# Engineering a Nanobody Against a CarD Family Regulator

The target is a transcriptional regulator of the bacterial CarD family. Its binding site is largely helical and brings together two distant stretches of the chain, with hydrophobic side chains lying among polar and charged ones.

Target sequence: MSKAKKPDFRPNEFVVYPAHGVGQIVRIEKQEIAGLELELFVISFEKDKMTLRVPTDKAVVVGMRPLSSPDVVSKAMATLKGKARVKKAMWSRRAQEYEQKINSGDLIAIAEVVRDLHRADDQREQSYSERQLYEQALERLTREIGAISGEDEASAQAQIDSVLTSRKPAAA

Starting nanobody (VHH) sequence: QVQLVESGGGLVQVGGSLRLSCVVSGSVSGLAWVGWYRQAPGKRREMVADILLGDRKKYAGSVKGRFTISRDNAKKTSYLQMNNVKPEDTGVYYCRLLYRGQYWGQGTQVTVSS

The predicted pose of the binder on its target:
Amino acid sequence: MSKAKKPDFRPNEFVVYPAHGVGQIVRIEKQEIAGLELELFVISFEKDKMTLRVPTDKAVVVGMRPLSSPDVVSKAMATLKGKARVKKAMWSRRAQEYEQKINSGDLIAIAEVVRDLHRADDQREQSYSERQLYEQALERLTREIGAISGEDEASAQAQIDSVLTSRKPAAA
Amino acid sequence: QVQLVESGGGLVQVGGSLRLSCVVSGSVSGLAWVGWYRQAPGKRREMVADILLGDRKKYAGSVKGRFTISRDNAKKTSYLQMNNVKPEDTGVYYCRLLYRGQYWGQGTQVTVSS
């Protein structure tokens, strides 16, 4: 046991990579580089049509993690039900903060973006940039929930939509 | 390996009450999405109660107001409290877990007698 705290990532498992969201470990490869044997996770990201090779000993350092536990999911859903917290800062500054949260790989932070940018069906249409950030955050959340449950994406999205539509309006 | 075991089924008189339990064992960190389904002879398995994302509970119309689903994550156990049972509640009751796929128990028979 060379690293007792290393997560036990295995082939075919779903993982979260901060900037790309949910990916799937296709296989573990061994390569020789400069006379040293290097072990790599080969990770497929279906959304981006992309494959990454991540050294197994660097996975945790780059922020790669297993799918969230049910307890973390429960906290994320509680966050979604909470009151939206939109800062008075200019959109460009808020957008940067939203992007940072989306790309953090932190399920709670992503849920905060969804909570804060969600618009009810009877509200005016969001701007293009606001809608893009909302959809990106929602997709990250939906894909992880679906990977955890094993449901298809449409079913996972329907469940998240149900949580969003059941929340109480922001207090005046 | 995840395994679900139901208990608490049996014979109950019309109007009576019964409490079903489902213990989940194996490599699971908790019970996020659990449900109870039932199958009467010659019929398809149907949803009775689900705990949905965000702890929202959903019930079949035929049992709403009479049955209550709950869970205890510390014990990895799901419960179905069946009150004011009717003959049409007779069937095999199955526990279901969503965790990287669907897992089902072997079922427990509930028979409502007049």

All structures and outcomes here come from prediction, and none from measurement. Residues are numbered sequentially along each chain, without an antibody numbering scheme.

In the starting binder, CDR1 places Ala32 against target Pro70, while Trp33 rests on target Val73, Ile145, Ile148 and Ser149 and hydrogen-bonds to target Gln159. CDR2 contributes Leu53, Gly54 and Arg56, and CDR3 contributes Leu98 and the backbone of Arg100 and Gly101. Each mutant is made from, and compared with, the best design so far, called the reference.

## 1. G54Y/R100P

Engineered into the starting design, the G54Y/R100P mutations are predicted to loosen binding greatly. In the reference, the backbones of binder Gly54 and Arg100 hydrogen-bond to target Lys81 and Ile148, respectively. The mutant cannot be placed reliably on the target. Both mutations restrict the backbone, and proline also removes an amide hydrogen, so either could be responsible.

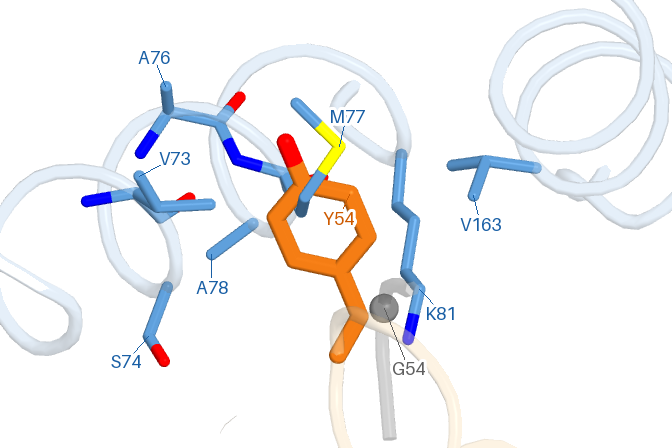
G54Y laid onto the reference pose, with the old residue in gray, the new in orange, and target residues including Met77, Ala78 and Lys81 in blue. The close-ups each come from a single predicted structure, whose polar contacts are dashed; the text follows the consensus of the predictions, so the two can differ.

## 2. R56I

The R56I variant is expected to bind the target better. Binder Arg56 in CDR2 hydrogen-bonds to target Ser162, whereas isoleucine lies against both Ser162 and Val163. Nonpolar packing seems to suit this stretch of helix better than a long, charged side chain does. Although binder Ala32 eases away from target Pro70, the mutant becomes the reference.

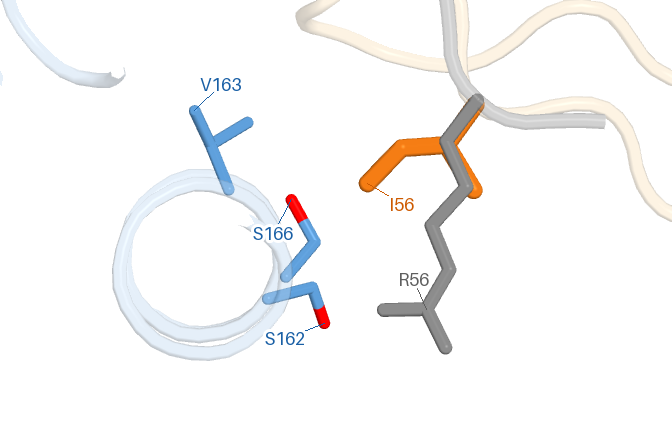
R56I beside target Ser162, Val163 and Ser166.

## 3. A32L

The binder bearing A32L is predicted to engage the target more tightly than the reference does. Binder Ala32 in CDR1 only grazes target Pro70, but leucine settles against Pro70 and Val73, plausibly covering hydrophobic surface that a methyl group cannot reach. Binder Trp33 also gains packing against target Gln159. A32L is carried forward with R56I.

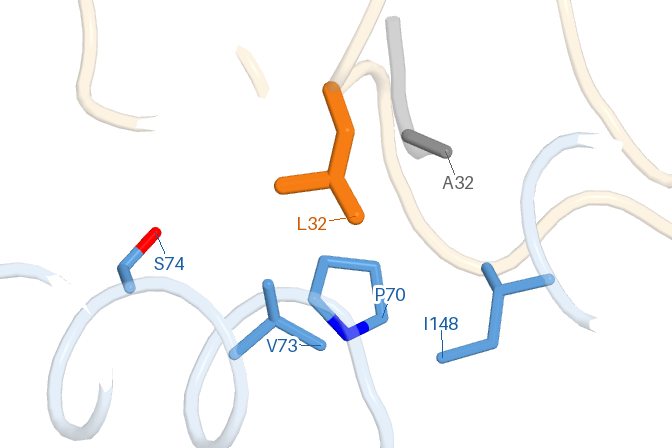
A32L with target Pro70, Val73, Ser74 and Ile148.

## 4. S29N/R100H

Introduced together, S29N/R100H roughly preserve predicted binding. Binder Asn29 rests on target Pro70, which serine hardly reaches. Binder His100 keeps the arginine's main-chain hydrogen bonds to target Ile148 and Ser149, adds bonds to the backbone of Ala147 and Ile148, and packs against Ile148. The added contacts bring no clear advantage, and neither mutation is kept.

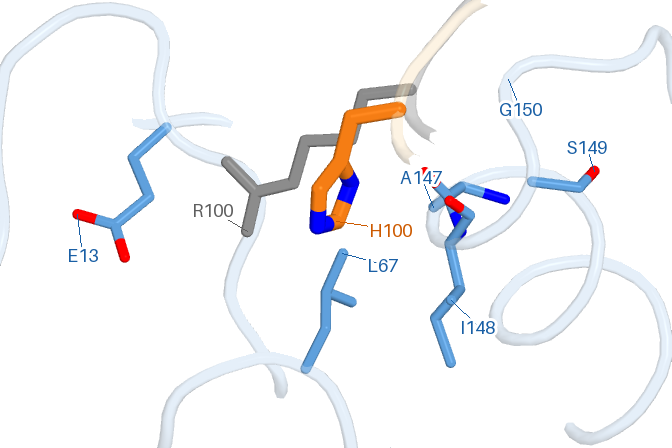
R100H near target Ala147, Ile148 and Ser149.

## 5. Y99M

The Y99M variant is expected to bind the target worse. At this CDR3 position, tyrosine and methionine alike only brush target Ile148 and Ser149, so the contacts do not explain the loss. The aromatic ring may help to support the binder's own loop.

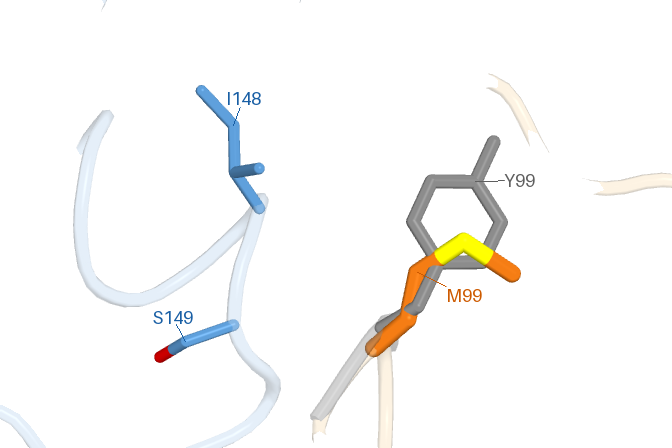
Y99M beside target Ile148 and Ser149.

## 6. L32G

As modelled, the binder bearing L32G engages the target far less tightly than the reference does. Glycine gives up the leucine's contact with target Val73 and scarcely reaches Pro70. Binder Trp33 loses its packing against target Gln159, although binder Tyr99 gains some against target Ile148. As with A32L, the result suggests that this patch rewards hydrophobic cover; glycine may also make CDR1 more mobile.

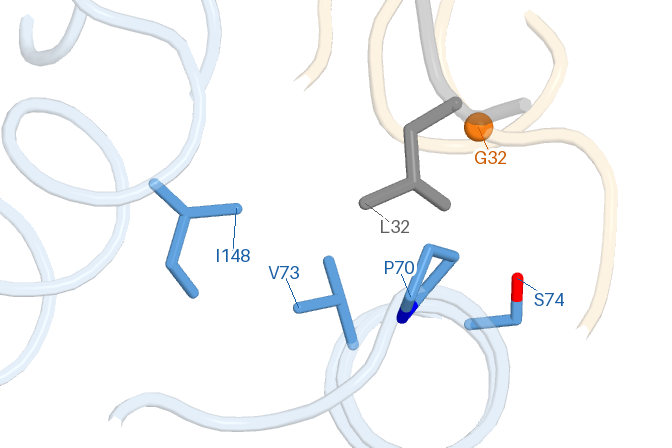
L32G with target Pro70, Val73, Ser74 and Ile148.

## 7. L32E/L98A

Built into the reference, L32E/L98A sharply weaken predicted binding. Binder Leu32 ordinarily meets target Pro70 and Val73, and Leu98 in CDR3 meets target Glu151, but the mutant yields no dependable model of the complex. A carboxylate on a nonpolar patch could be costly, though this pair alone cannot separate the two mutations.

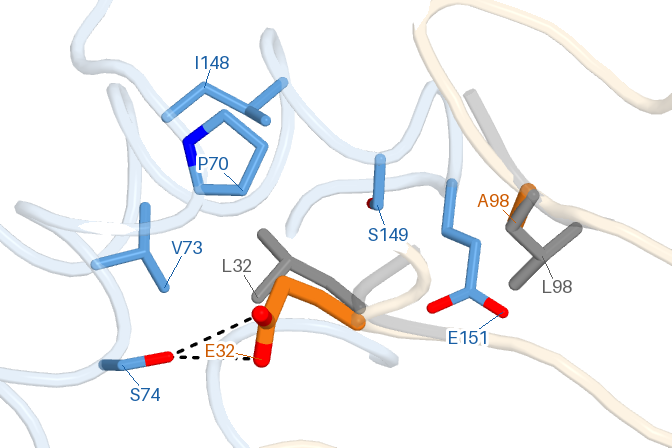
L32E/L98A with target Pro70, Val73, Ser149 and Glu151.

## 8. Y99R

The Y99R variant is predicted to bind worse. Binder Arg99 reaches target Pro70, in place of the tyrosine's glancing contact with target Ile148 and Ser149. Two flexible replacements have now fallen short, which fits a structural role for the ring without proving one.

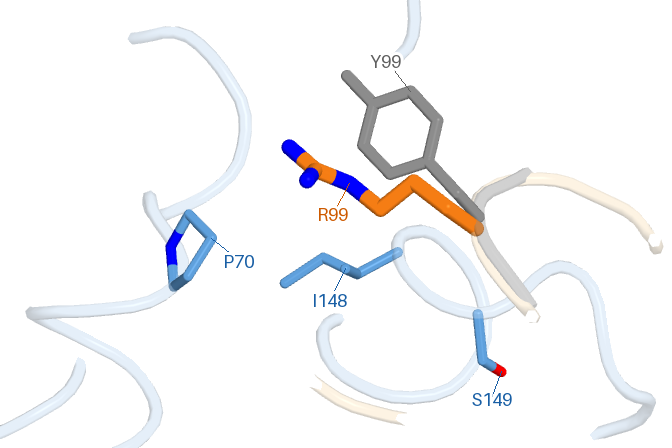
Y99R among target Pro70, Ile148 and Ser149.

## 9. L53P

The binder bearing L53P is expected to hold the target much less tightly than the reference does. Leu53 in CDR2 nestles among target Met77, Ile145, Gln159, Ile160 and Val163, and its backbone hydrogen-bonds to Gln159. With proline, no convincing binding arrangement emerges. Its ring probably fills this largely hydrophobic pocket poorly and may distort the backbone.

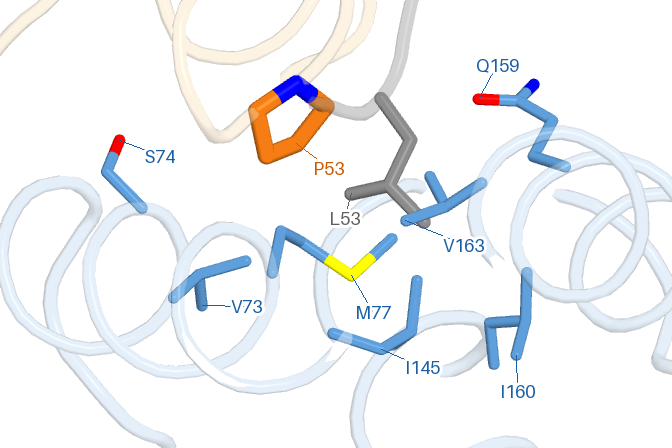
L53P with target Met77, Ile145, Gln159, Ile160 and Val163.

## 10. L98A

On its own, the L98A mutation leaves computed binding about the same. Binder Ala98 touches target Ser149, whereas leucine touches Glu151, and packing against target Gln159 passes from binder Trp33 to Leu52. This tolerance points to L32E as the likelier cause of the loss in mutant 7. The reference retains Leu98.

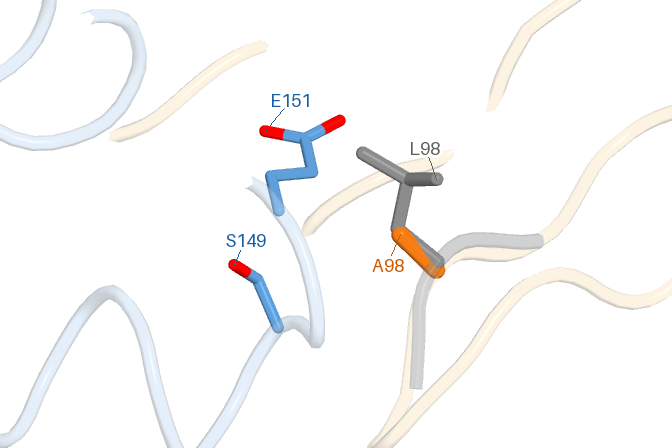
L98A beside target Ser149 and Glu151.

## 11. S29K

The S29K variant is predicted to bind about as well as the reference. Lys29 in CDR1 leans on target Pro70, which serine only skims, and binder Arg100 gains a salt bridge to target Glu13. As in mutant 4, closer contact from position 29 brings no evident benefit, and serine stays.

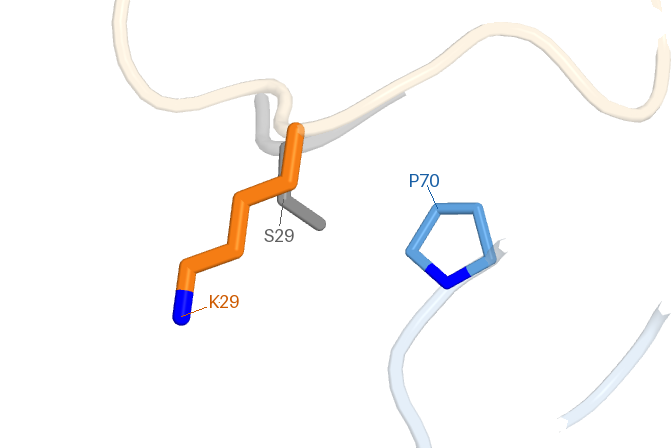
S29K next to target Pro70.

## 12. G54Y/Y99H

In the model, the binder bearing G54Y/Y99H engages the target far less tightly than the reference does. Binder Tyr54 lies against target Met77, Ala78 and Lys81, but the glycine's backbone hydrogen bond to Lys81 disappears, and binder Leu53 loses target Ile145. Binder His99, like tyrosine, stays at the fringe of target Ile148 and Ser149. Bulk at position 54 may unseat its neighbor, but other replacements at 99 are also unfavorable, so the blame cannot be assigned.

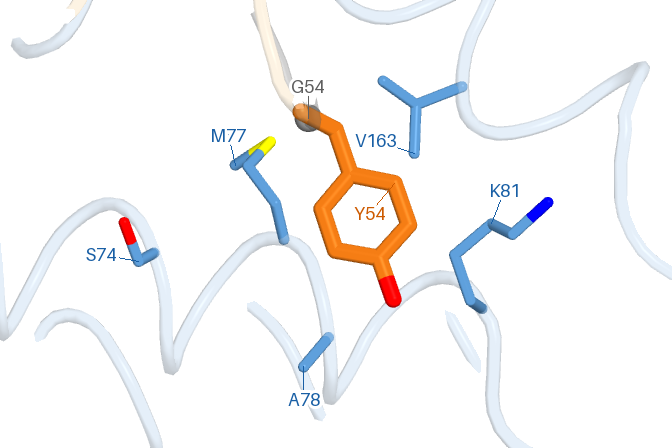
G54Y with target Met77, Ala78 and Lys81.

## 13. S29K/L53I

Engineered into the reference, S29K/L53I loosen predicted binding. Binder Lys29 again meets target Pro70. Binder Ile53 keeps the contacts with target Met77, Ile145 and Gln159, including the backbone hydrogen bond, but exchanges Ile160 and Val163 for Val73. Because S29K alone is about neutral, L53I is the likely cause, suggesting that the pocket distinguishes shape even between isomers.

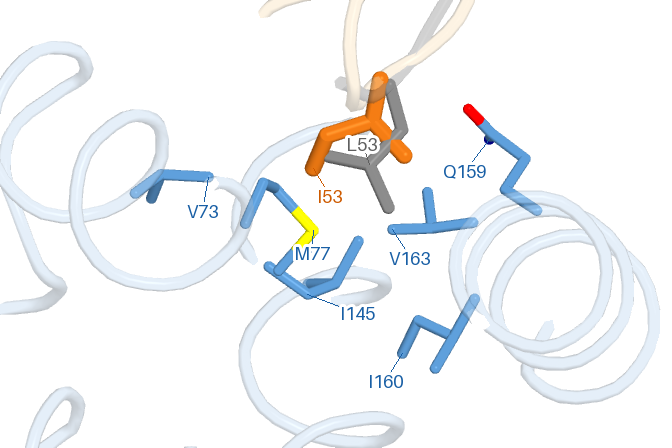
L53I among target Val73, Met77, Ile145, Gln159, Ile160 and Val163.

## 14. G30R/L32I

The G30R/L32I variant is expected to bind the target better. Gly30 in CDR1 makes little contact with target Pro70, whereas arginine lies along Pro70 and Ser74 and forms a salt bridge with target Asp71. Binder Ile32 keeps target Pro70 but gives up Val73. Elsewhere, binder Leu52 replaces Trp33 in packing against target Gln159, and binder Tyr99 closes on target Pro70 and Ile148. Charge pairing is an attractive explanation, but neither mutation is tested alone. Both enter the reference.

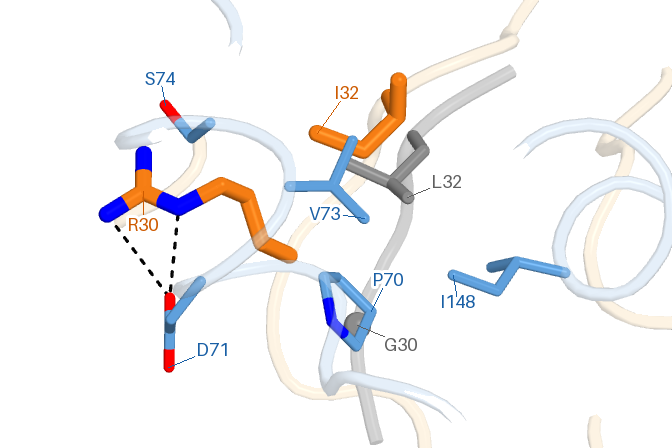
G30R/L32I with target Pro70, Asp71, Val73 and Ser74.

## 15. L53Y

The binder bearing L53Y is predicted to engage the target far more weakly than the new reference does. Its position on the target becomes uncertain, leaving no trustworthy contacts to compare. The pocket that binder Leu53 fills between target Met77, Ile145, Ile160 and Val163 probably cannot accept a larger ring with a polar tip.

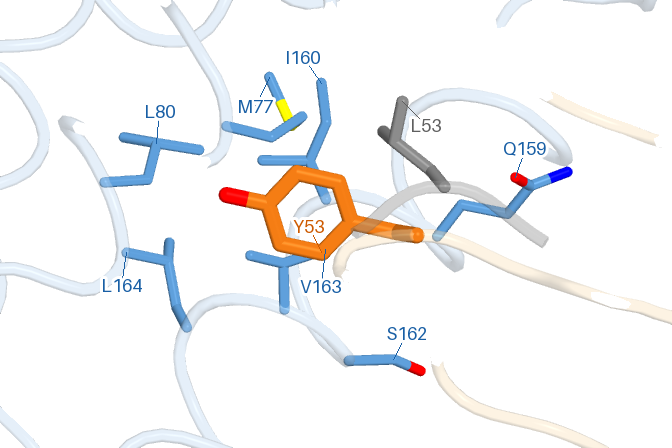
L53Y laid onto the reference pose, near target Met77, Leu80, Ile160 and Val163.

## 16. L53G

Placed in the reference, the L53G mutation greatly loosens computed binding. Glycine removes the binder side chain that bridges target Met77, Ile145 and Val163, and no reliable complex is found. Taken with proline, isoleucine and tyrosine, it suggests that both the size and the shape of leucine matter.

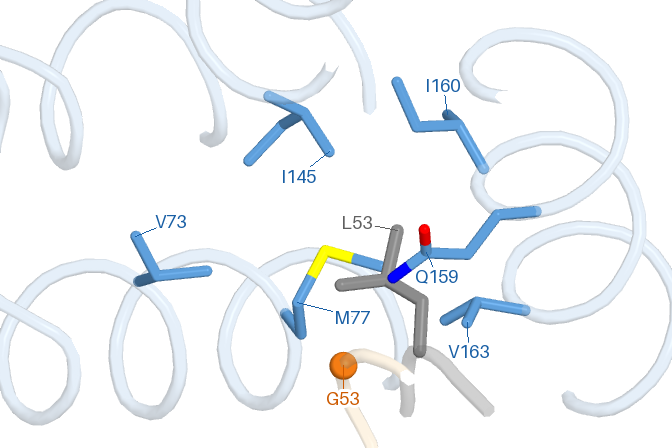
L53G with target Met77, Ile145, Gln159, Ile160 and Val163.

## 17. I32Y

The I32Y variant is predicted to bind much worse. Binder Tyr32 keeps the isoleucine's packing against target Pro70 and adds hydrogen bonds to the backbone of Pro70 and Ser74. However, target Gln159 loses both its hydrogen bond with binder Trp33 and its contact with binder Leu52, and binder Tyr99 leaves target Pro70. The large ring apparently gains local bonds at the expense of the wider fit.

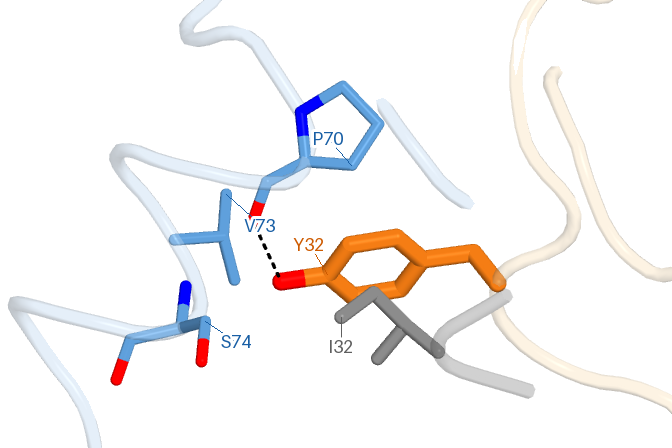
I32Y beside target Pro70, Val73 and Ser74.

## The resulting design

The best design overall is mutant 14, which carries G30R/A32I/R56I relative to the start. It is predicted to bind far better than the starting nanobody, and its interface is modelled with confidence.

Final sequence: QVQLVESGGGLVQVGGSLRLSCVVSGSVSRLIWVGWYRQAPGKRREMVADILLGDIKKYAGSVKGRFTISRDNAKKTSYLQMNNVKPEDTGVYYCRLLYRGQYWGQGTQVTVSS

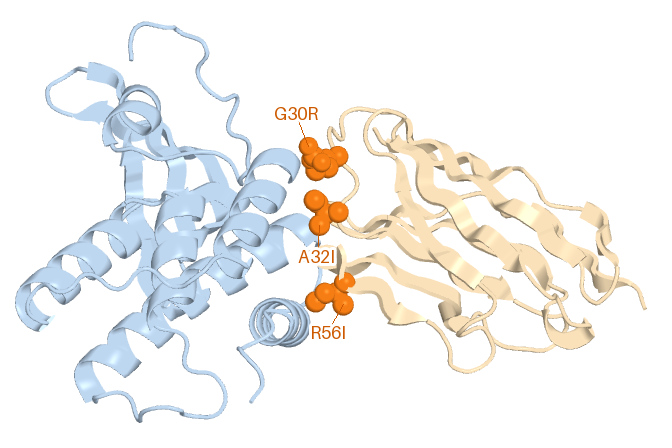
The whole final complex, with the target in pale blue, the binder in pale orange and the side chains that differ from the start as orange spheres.

## What this target wants from a binder

The predictions favor a closely fitted hydrophobic center. Binder Leu53 occupies the pocket formed by target Met77, Ile145, Gln159, Ile160 and Val163, and Ile56 extends the packing to target Ser162 and Val163. Binder Trp33, never varied, covers target Ile145, Ile148 and Ser149. Binder position 32 does best with a medium aliphatic side chain against target Pro70: leucine, or isoleucine accompanied by Arg30, which pairs with target Asp71.

Around this center, the favored designs keep backbone hydrogen bonds from binder Gly54 to target Lys81, and from binder residues 100 and 101 to target Ile148 and Ser149. They also keep tyrosine at binder position 99, while positions 29 and 98 appear more tolerant.

In the binder, the predictions argue against replacing Leu53 or Tyr99 and against glycine or tyrosine at 32. Glutamate at 32, tyrosine at 54 and proline at 100 are also suspect, although each appears only in double mutants. An added contact is not enough in itself, particularly when it disturbs the fit of its neighbors.